Student: A phenylalanine on the target, a bacterial YlbF family regulator, touches both helices of our 66-residue minibinder. The target sequence is MTTLSPEIEQAARTLGQALRANPAVQAYLEAAQRVAADPEAADLEKQLYATYEALIARQQKGEQIPREEVEAFYALRDRFFSHPVVQERENALQPLKSLFLEAGVELSAPLGVDYTTLAQKG

The starting binder is LKLRGFFLPRLIDAFFEAAEEFDEAVEEGREAGDEEAIEEAVEEYSDIMASLFSQIMEAFEEWDNQ

Modelled complex:
């Protein structure tokens, strides 16, 4: 029994709906789909994240990662982010930062909930 | 090891997936006339979306600092 549940529901749903409707978000999602649909880019992305996760897990266990493996990781990263469709997705990300920040600020005032707390801490 | 803000695509996908699941849970509760299910969905998905939103903003900070 809280009067905040309808307000919280409205804010969260409004945030998702407004962002999905925004043309910059739609353009980003289209660019992201092109990365997923490109066999070379999609395979590089899978390799990059899998390699990253494996190396991070080893570091968390206290392992020292050999220099050669670190260099191979960064070479894989550079290869992935040099890919033309990946560069298009990166370009489409640029307008989204301010959009997400703006959306979070606009929702924080009506609800008294600070959706921007981690962005301010980061 | 630095991947910068390159988790952004995964975080953004997860955010909109959670938003869609939220809409579905609320609609299901409304069709059933189940106000408790709606309140539970609001609490759960609002926390999930706020957490993902914060992670997205943190990832954008790392992305900018390259």
């Amino acid at each position: 029994m809280t009067t905040l549940s309808p307000e919280i529901e409205q804010a969260a749903r409004t945030l998702g709906q407004a962002l999905r409707a925004n043309p910059a978000v739609q353009a980003y999602l289209e660019a992201a789909q092109r990365v997923a649909a490109d066999p070379e880019a999609a395979d590089l992305e899978k390799q990059l994240y899998a390699t990253y996760e494996a190396l991070i897990a080893r570091q968390q266990k206290g392992e020292q990662i050999p220099r050669e493996e670190v260099e191979a990781f960064y070479a894989l990263r550079d290869r992935f982010f040099s890919h033309p469709v990946v560069q298009e997705r990166e370009n489409a990300l640029q307008p989204l930062k301010s959009l997400f920040l703006e959306a979070g600020v606009e929702l924080s005032a009506p609800l008294g909930v600070d959706y921007t707390t981690l962005a301010q801490k980061g | 090891l630095k991947l910068r803000g390159f988790f952004l695509p995964r975080l953004i996908d997860a955010f909109f997936e959670a938003a869609e699941e939220f809409d579905e849970a609320v609609e299901e509760g409304r069709e059933a006339g189940d106000e408790e299910a709606i309140e539970e969905a609001v609490e759960e998905y609002s926390d999930i979306m706020a957490s993902l939103f914060s992670q997205i903003m943190e990832a954008f900070e790392e992305w900018d600092n390259q």

Tutor: That is target F100, part of a hydrophobic patch. The binder's opening loop and the start of its first helix lie elsewhere, around target Y49 and Y52. All the structures and binding outcomes here come from prediction, not measurement.

Student: Is the binder variant with I38V and A50T going to bind the target worse?

Tutor: No, it is predicted to bind about equally. Binder I38 only grazes target E9, and valine has no steady contact. Threonine rests on target Y115 as alanine does. We keep the starting design.

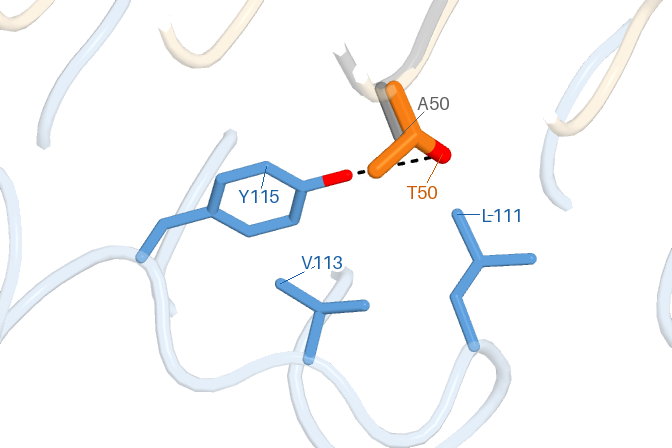
Binder A50T near target Y115, with the old side chain gray, the new one orange and target residues blue. Dashes in these pictures mark polar contacts in a single prediction; the text follows the consensus of the predictions, so the two can differ.

Student: Is the variant with F6L and E17K a stronger binder?

Tutor: Yes, it is predicted to be stronger, and becomes the best design so far. Leucine keeps the backbone hydrogen bond to target Y49 but trades packing on target F81 for L48 and Y49, perhaps fitting there better than a ring. Position 17 has no steady contact either way, though the pairing leaves the credit unsettled.

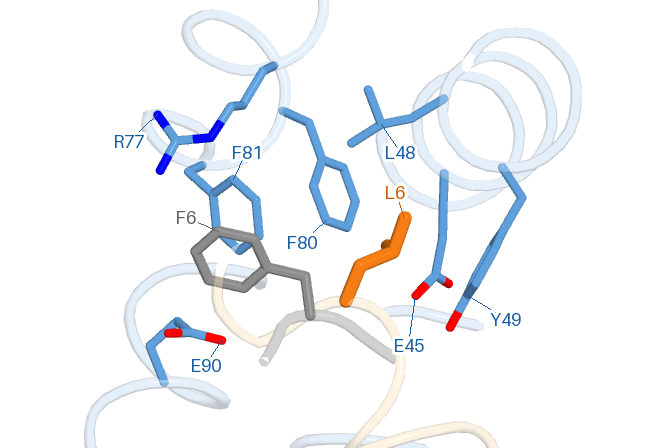
Binder F6L among target L48, Y49 and F81.

Student: How does the F16E and M57W variant stack up against the best design so far?

Tutor: Far behind it in predicted binding. Binder F16 packs against target L19, R20, V25 and F100, whereas glutamate merely brushes L29. Tryptophan adds contacts, including a hydrogen bond to the backbone of target F100. Putting a charge on a hydrophobic patch is the likelier cost, but the bulky tryptophan may contribute.

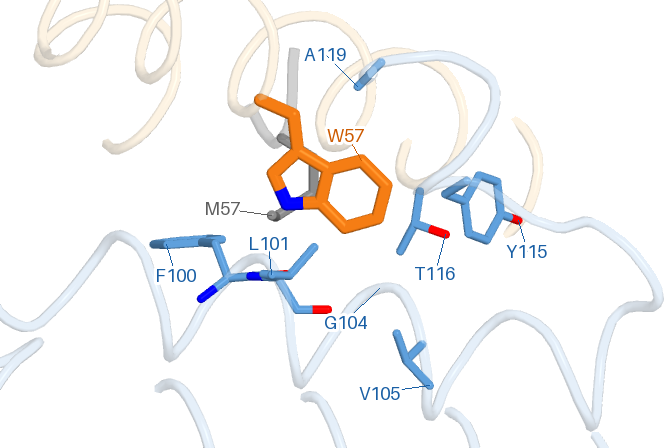
Binder M57W beside target F100, L101 and Y115.

Student: Are F60W and W63Y likely to reinforce the interaction?

Tutor: No, they likely undermine it. Binder W60 touches the same target residues as phenylalanine: L93, L96, K97 and F100. Binder Y63 retains the hydrogen bond to target E90 but gives up packing on L93 and Q94, so the smaller ring may cover too little surface.

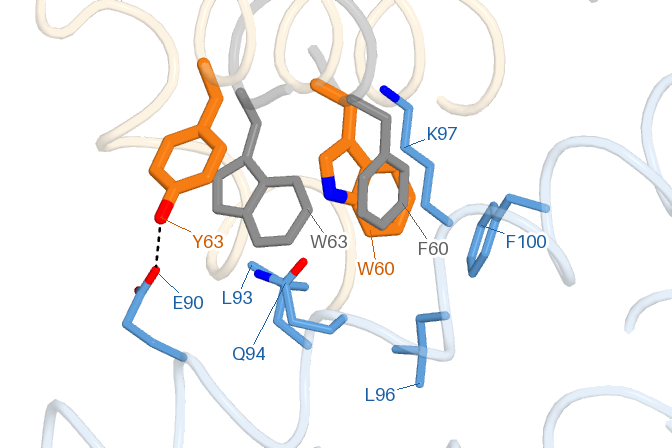
Binder F60W and W63Y along target E90, L93, K97 and F100.

Student: My colleague thinks the F7V and D64Y variant binds more poorly than the best design so far. Is that true?

Tutor: The prediction agrees with your colleague. Valine no longer reaches target Y49 and Y52, which binder F7 lies against. Tyrosine still touches target K97 but cannot form aspartate's salt bridge. Either loss could matter.

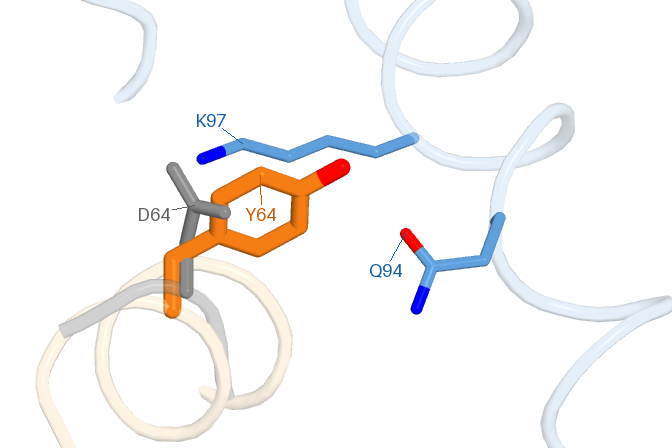
Binder D64Y near target Q94 and K97.

Student: If we make E20R and F60P, do we lose affinity?

Tutor: Yes, predicted affinity falls sharply, and the binder has no reliable placement, so I can only infer why. Arginine replaces a salt bridge to target R20 with a like charge. Proline removes the ring lying on target L93, L96, K97 and F100, and tends to break helices.

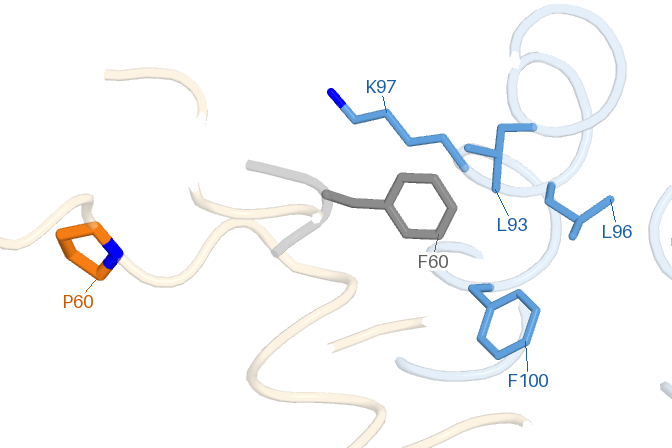
Binder F60P near target L93, L96, K97 and F100, with the variant overlaid on the earlier design's pose.

Student: Is the F16L and F53I variant going to bind worse?

Tutor: No, better by prediction, and both mutations carry forward. Binder L16 packs on target V25 and L29. Binder I53 keeps target F100 but lets go of L15, A103 and G104. Binder I12 and F15 both gain contact with target F100, so smaller hydrophobic side chains may let their neighbors settle closer.

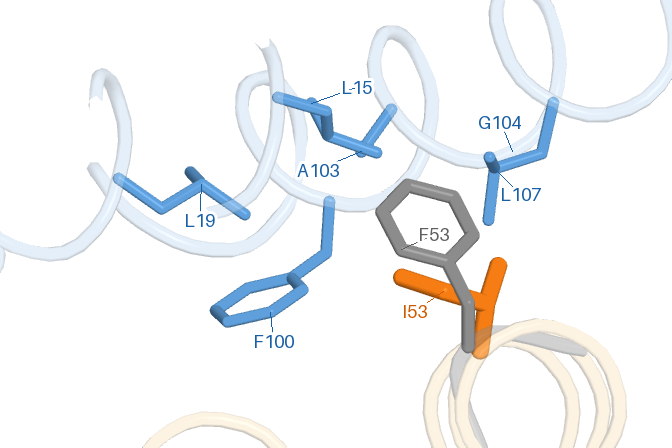
Binder F53I near target L15, F100, A103 and G104.

Student: Is the L6P and F60E variant a stronger binder?

Tutor: No, it is predicted to be much weaker. Proline keeps leucine's contacts and adds target F81, but the binder shifts and its L1 leaves target L55 and F73. Glutamate forms a salt bridge with target K97 while abandoning L96 and F100, probably a poor exchange for hydrophobic packing.

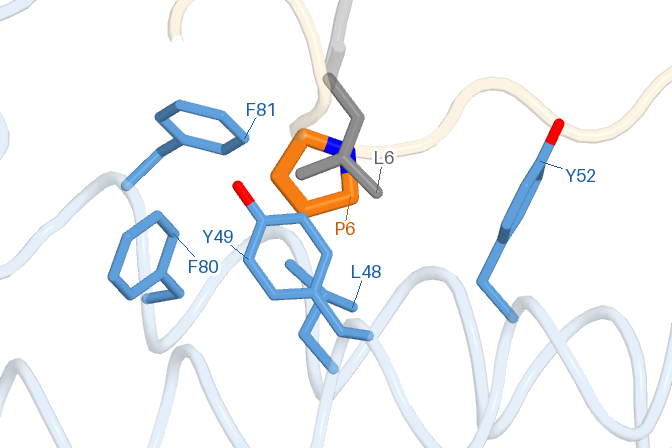
Binder L6P beside target L48, Y49 and F81.

Student: How does the L6V and F7I variant compare with the best design so far?

Tutor: It falls behind in predicted binding. Valine preserves leucine's contacts, but isoleucine holds only target Y49 and loses Y52. As with F7V, this suggests that position 7 needs a ring's reach to span both tyrosines.

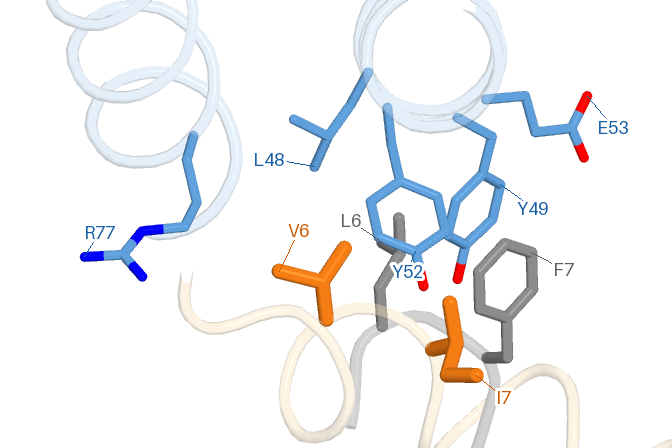
Binder L6V and F7I near target L48, Y49 and Y52.

Student: Are A19T and D64T likely to reinforce the interaction?

Tutor: No, they likely leave it as is, so neither is kept. Position 19 only skims target G16 either way. Binder T64 hydrogen-bonds to target K97, and binder E61 picks up a salt bridge to that lysine, perhaps compensating for the missing aspartate.

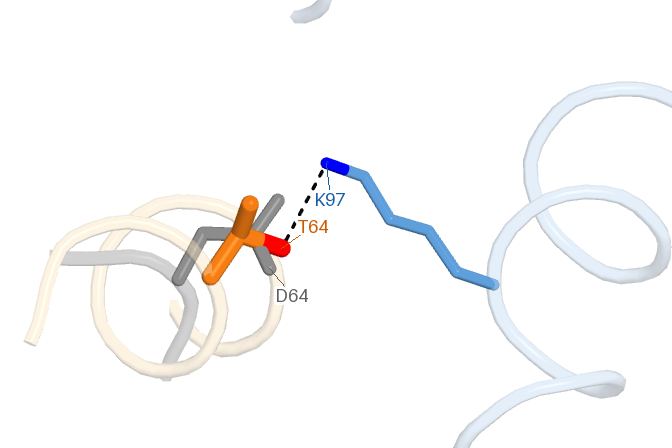
Binder D64T beside target K97.

Student: Is my colleague justified in expecting poorer binding from E20L and F60L?

Tutor: Yes, predicted binding is far poorer. Position 20 still lies against target R20, now without a complementary charge. Binder L60 touches target K97 and L101 but misses L96 and F100, and the opening loop loses contacts too. Leucine may be too short to replace this ring.

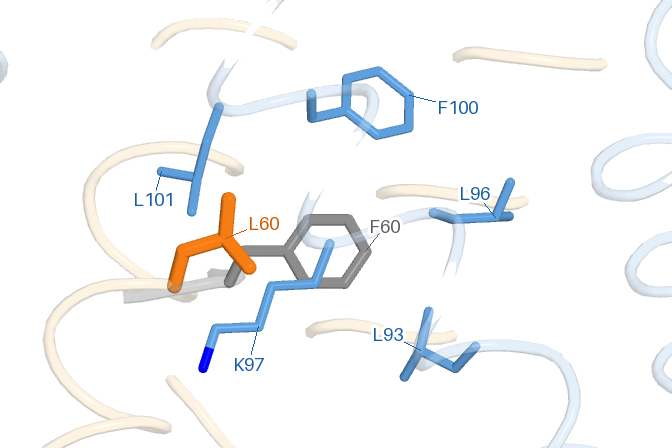
Binder F60L among target L96, K97, F100 and L101.

Student: If we make K2N and E62D, do we lose affinity?

Tutor: No, modelled affinity holds about level, and the best design so far stands. Binder N2 keeps the backbone hydrogen bond to target Y74 and adds one to R77; such bonds need no particular side chain. Position 62 has no steady contact before or after.

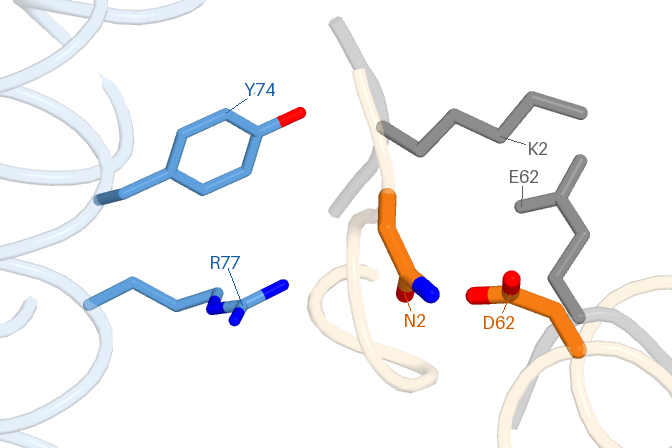
Binder K2N and E62D, with target Y74 and R77.

Student: Is the R10F and F15M variant going to bind worse?

Tutor: Yes, far worse in the prediction. Binder R10 packs on target Y49 and forms a salt bridge with E53, while phenylalanine hardly reaches Y49. Methionine keeps position 15 on target L19 and F100, although binder I53 slips off that ring.

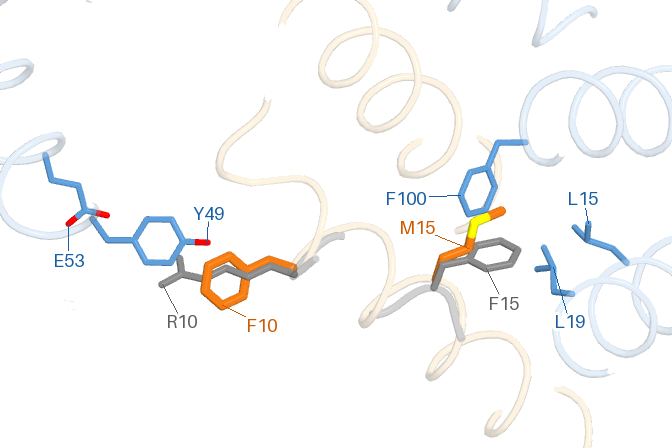
Binder R10F and F15M, with target L19, Y49, E53 and F100.

Student: Is the K2D and I12W variant a stronger binder?

Tutor: No, it is predicted to be far weaker, with no trustworthy bound arrangement. Binder I12 sits against target Y28 and F100, where tryptophan may not fit. Position 2, bonded through its backbone to target Y74, tolerates asparagine, but that does not clear a negative charge.

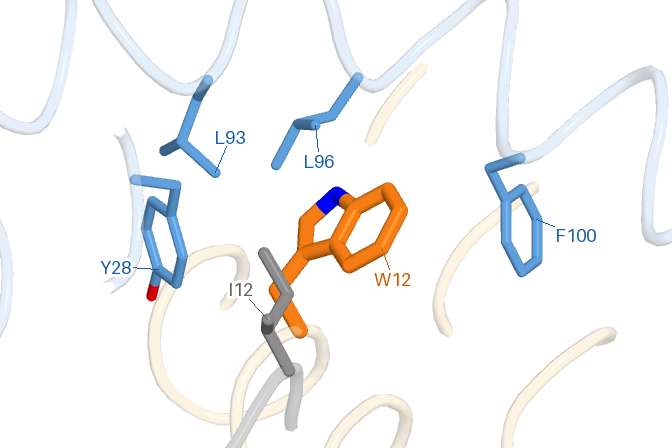
Binder I12W near target Y28 and F100.

Student: How does the R10F and W63A variant stack up against the best design so far?

Tutor: Behind it in computed binding. Phenylalanine again forfeits the salt bridge to target E53, and alanine loses tryptophan's contacts with target E90, L93 and Q94. The drop is smaller than for R10F with F15M, hinting that methionine carries a cost of its own.

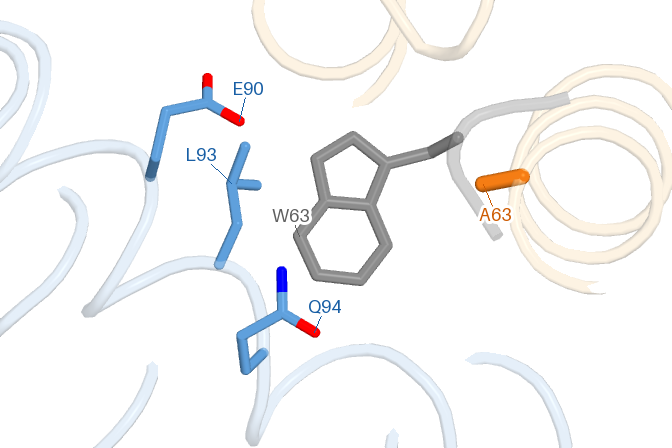
Binder W63A near target E90, L93 and Q94.

Student: Are L1P and F60L likely to reinforce the interaction?

Tutor: No, they likely undermine it severely. Binder L1 packs on target L55, I56 and F73, whereas proline just grazes Y74, and binder K2 loses its backbone bond there. Binder L60 retains only target K97. Hydrophobic packing thins at both ends of the binder.

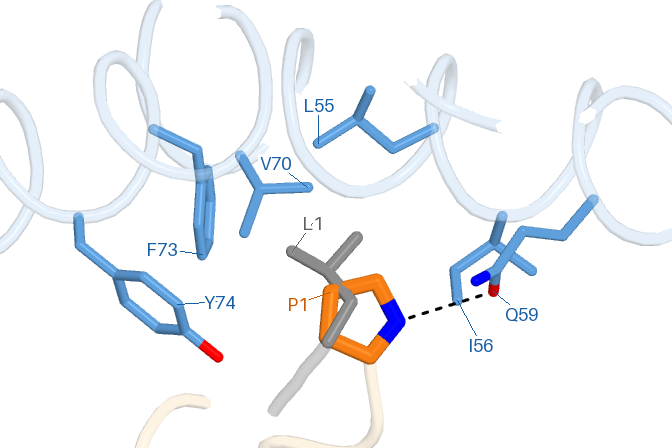
Binder L1P near target L55, I56, F73 and Y74.

Student: My colleague expects the I38V and E43N variant to bind more poorly. Is that so?

Tutor: No, it is predicted to bind more strongly and becomes the best design so far. Position 38 only brushes target E9, and position 43 target T2, before and after, so the contacts do not explain the gain. I38V with A50T makes little difference, which points toward E43N, but that comparison uses an earlier design.

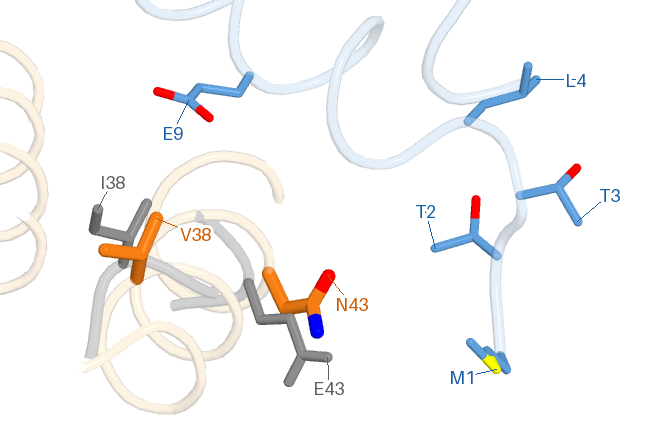
Binder I38V and E43N near target T2, T3 and E9.

Student: If we make V26E and I53V, do we lose affinity?

Tutor: Yes, predicted affinity falls. Glutamate keeps valine's packing on target R13 and adds a salt bridge, but sits close to the like charge of target E9. Binder V53 touches target A103 instead of F100 and Y115, so it may be too small.

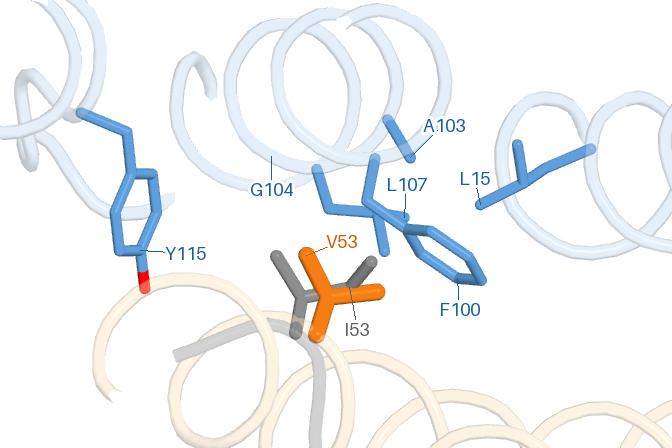
Binder I53V near target F100, A103 and Y115.

Student: Which design is best overall?

Tutor: The one carrying F6L, E17K, F16L, F53I, I38V and E43N. Its predicted binding is far better than the starting design's, and its interface is modelled with confidence. Its sequence is LKLRGLFLPRLIDAFLKAAEEFDEAVEEGREAGDEEAVEEAVNEYSDIMASLISQIMEAFEEWDNQ

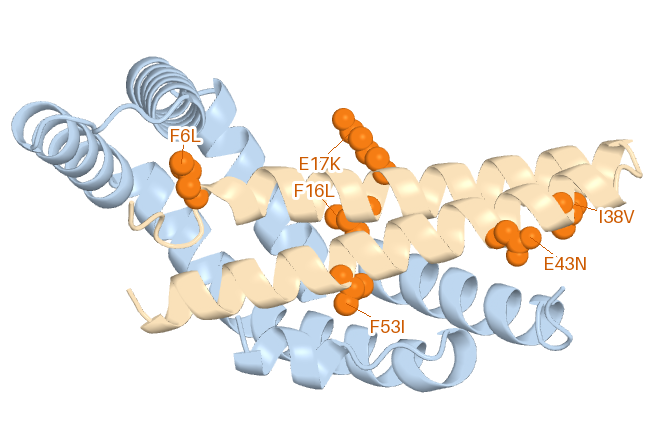
The final complex, with the target pale blue, the binder pale orange and side chains that differ from the start as orange spheres.

Student: What does this target want from a binder?

Tutor: The predictions favor closely fitted hydrophobic packing around target F100, from binder I12, F15, I53, M57 and F60, with L16 on target V25 and L29. Every variant replacing F60 fares worse, though each also has a second mutation. At the other patch, they favor binder L1 against target L55 and F73, L6 against L48 and Y49, and the F7 ring across Y49 and Y52.

On the polar side, they favor binder R10 facing target E53, W63 bonded to target E90 while covering L93, and a polar partner for target K97. They suggest avoiding charges at binder positions 16 and 60, prolines at 1, 6 and 60, extra bulk at 12, and trimming 7, 53 or 63 until they lose their partners.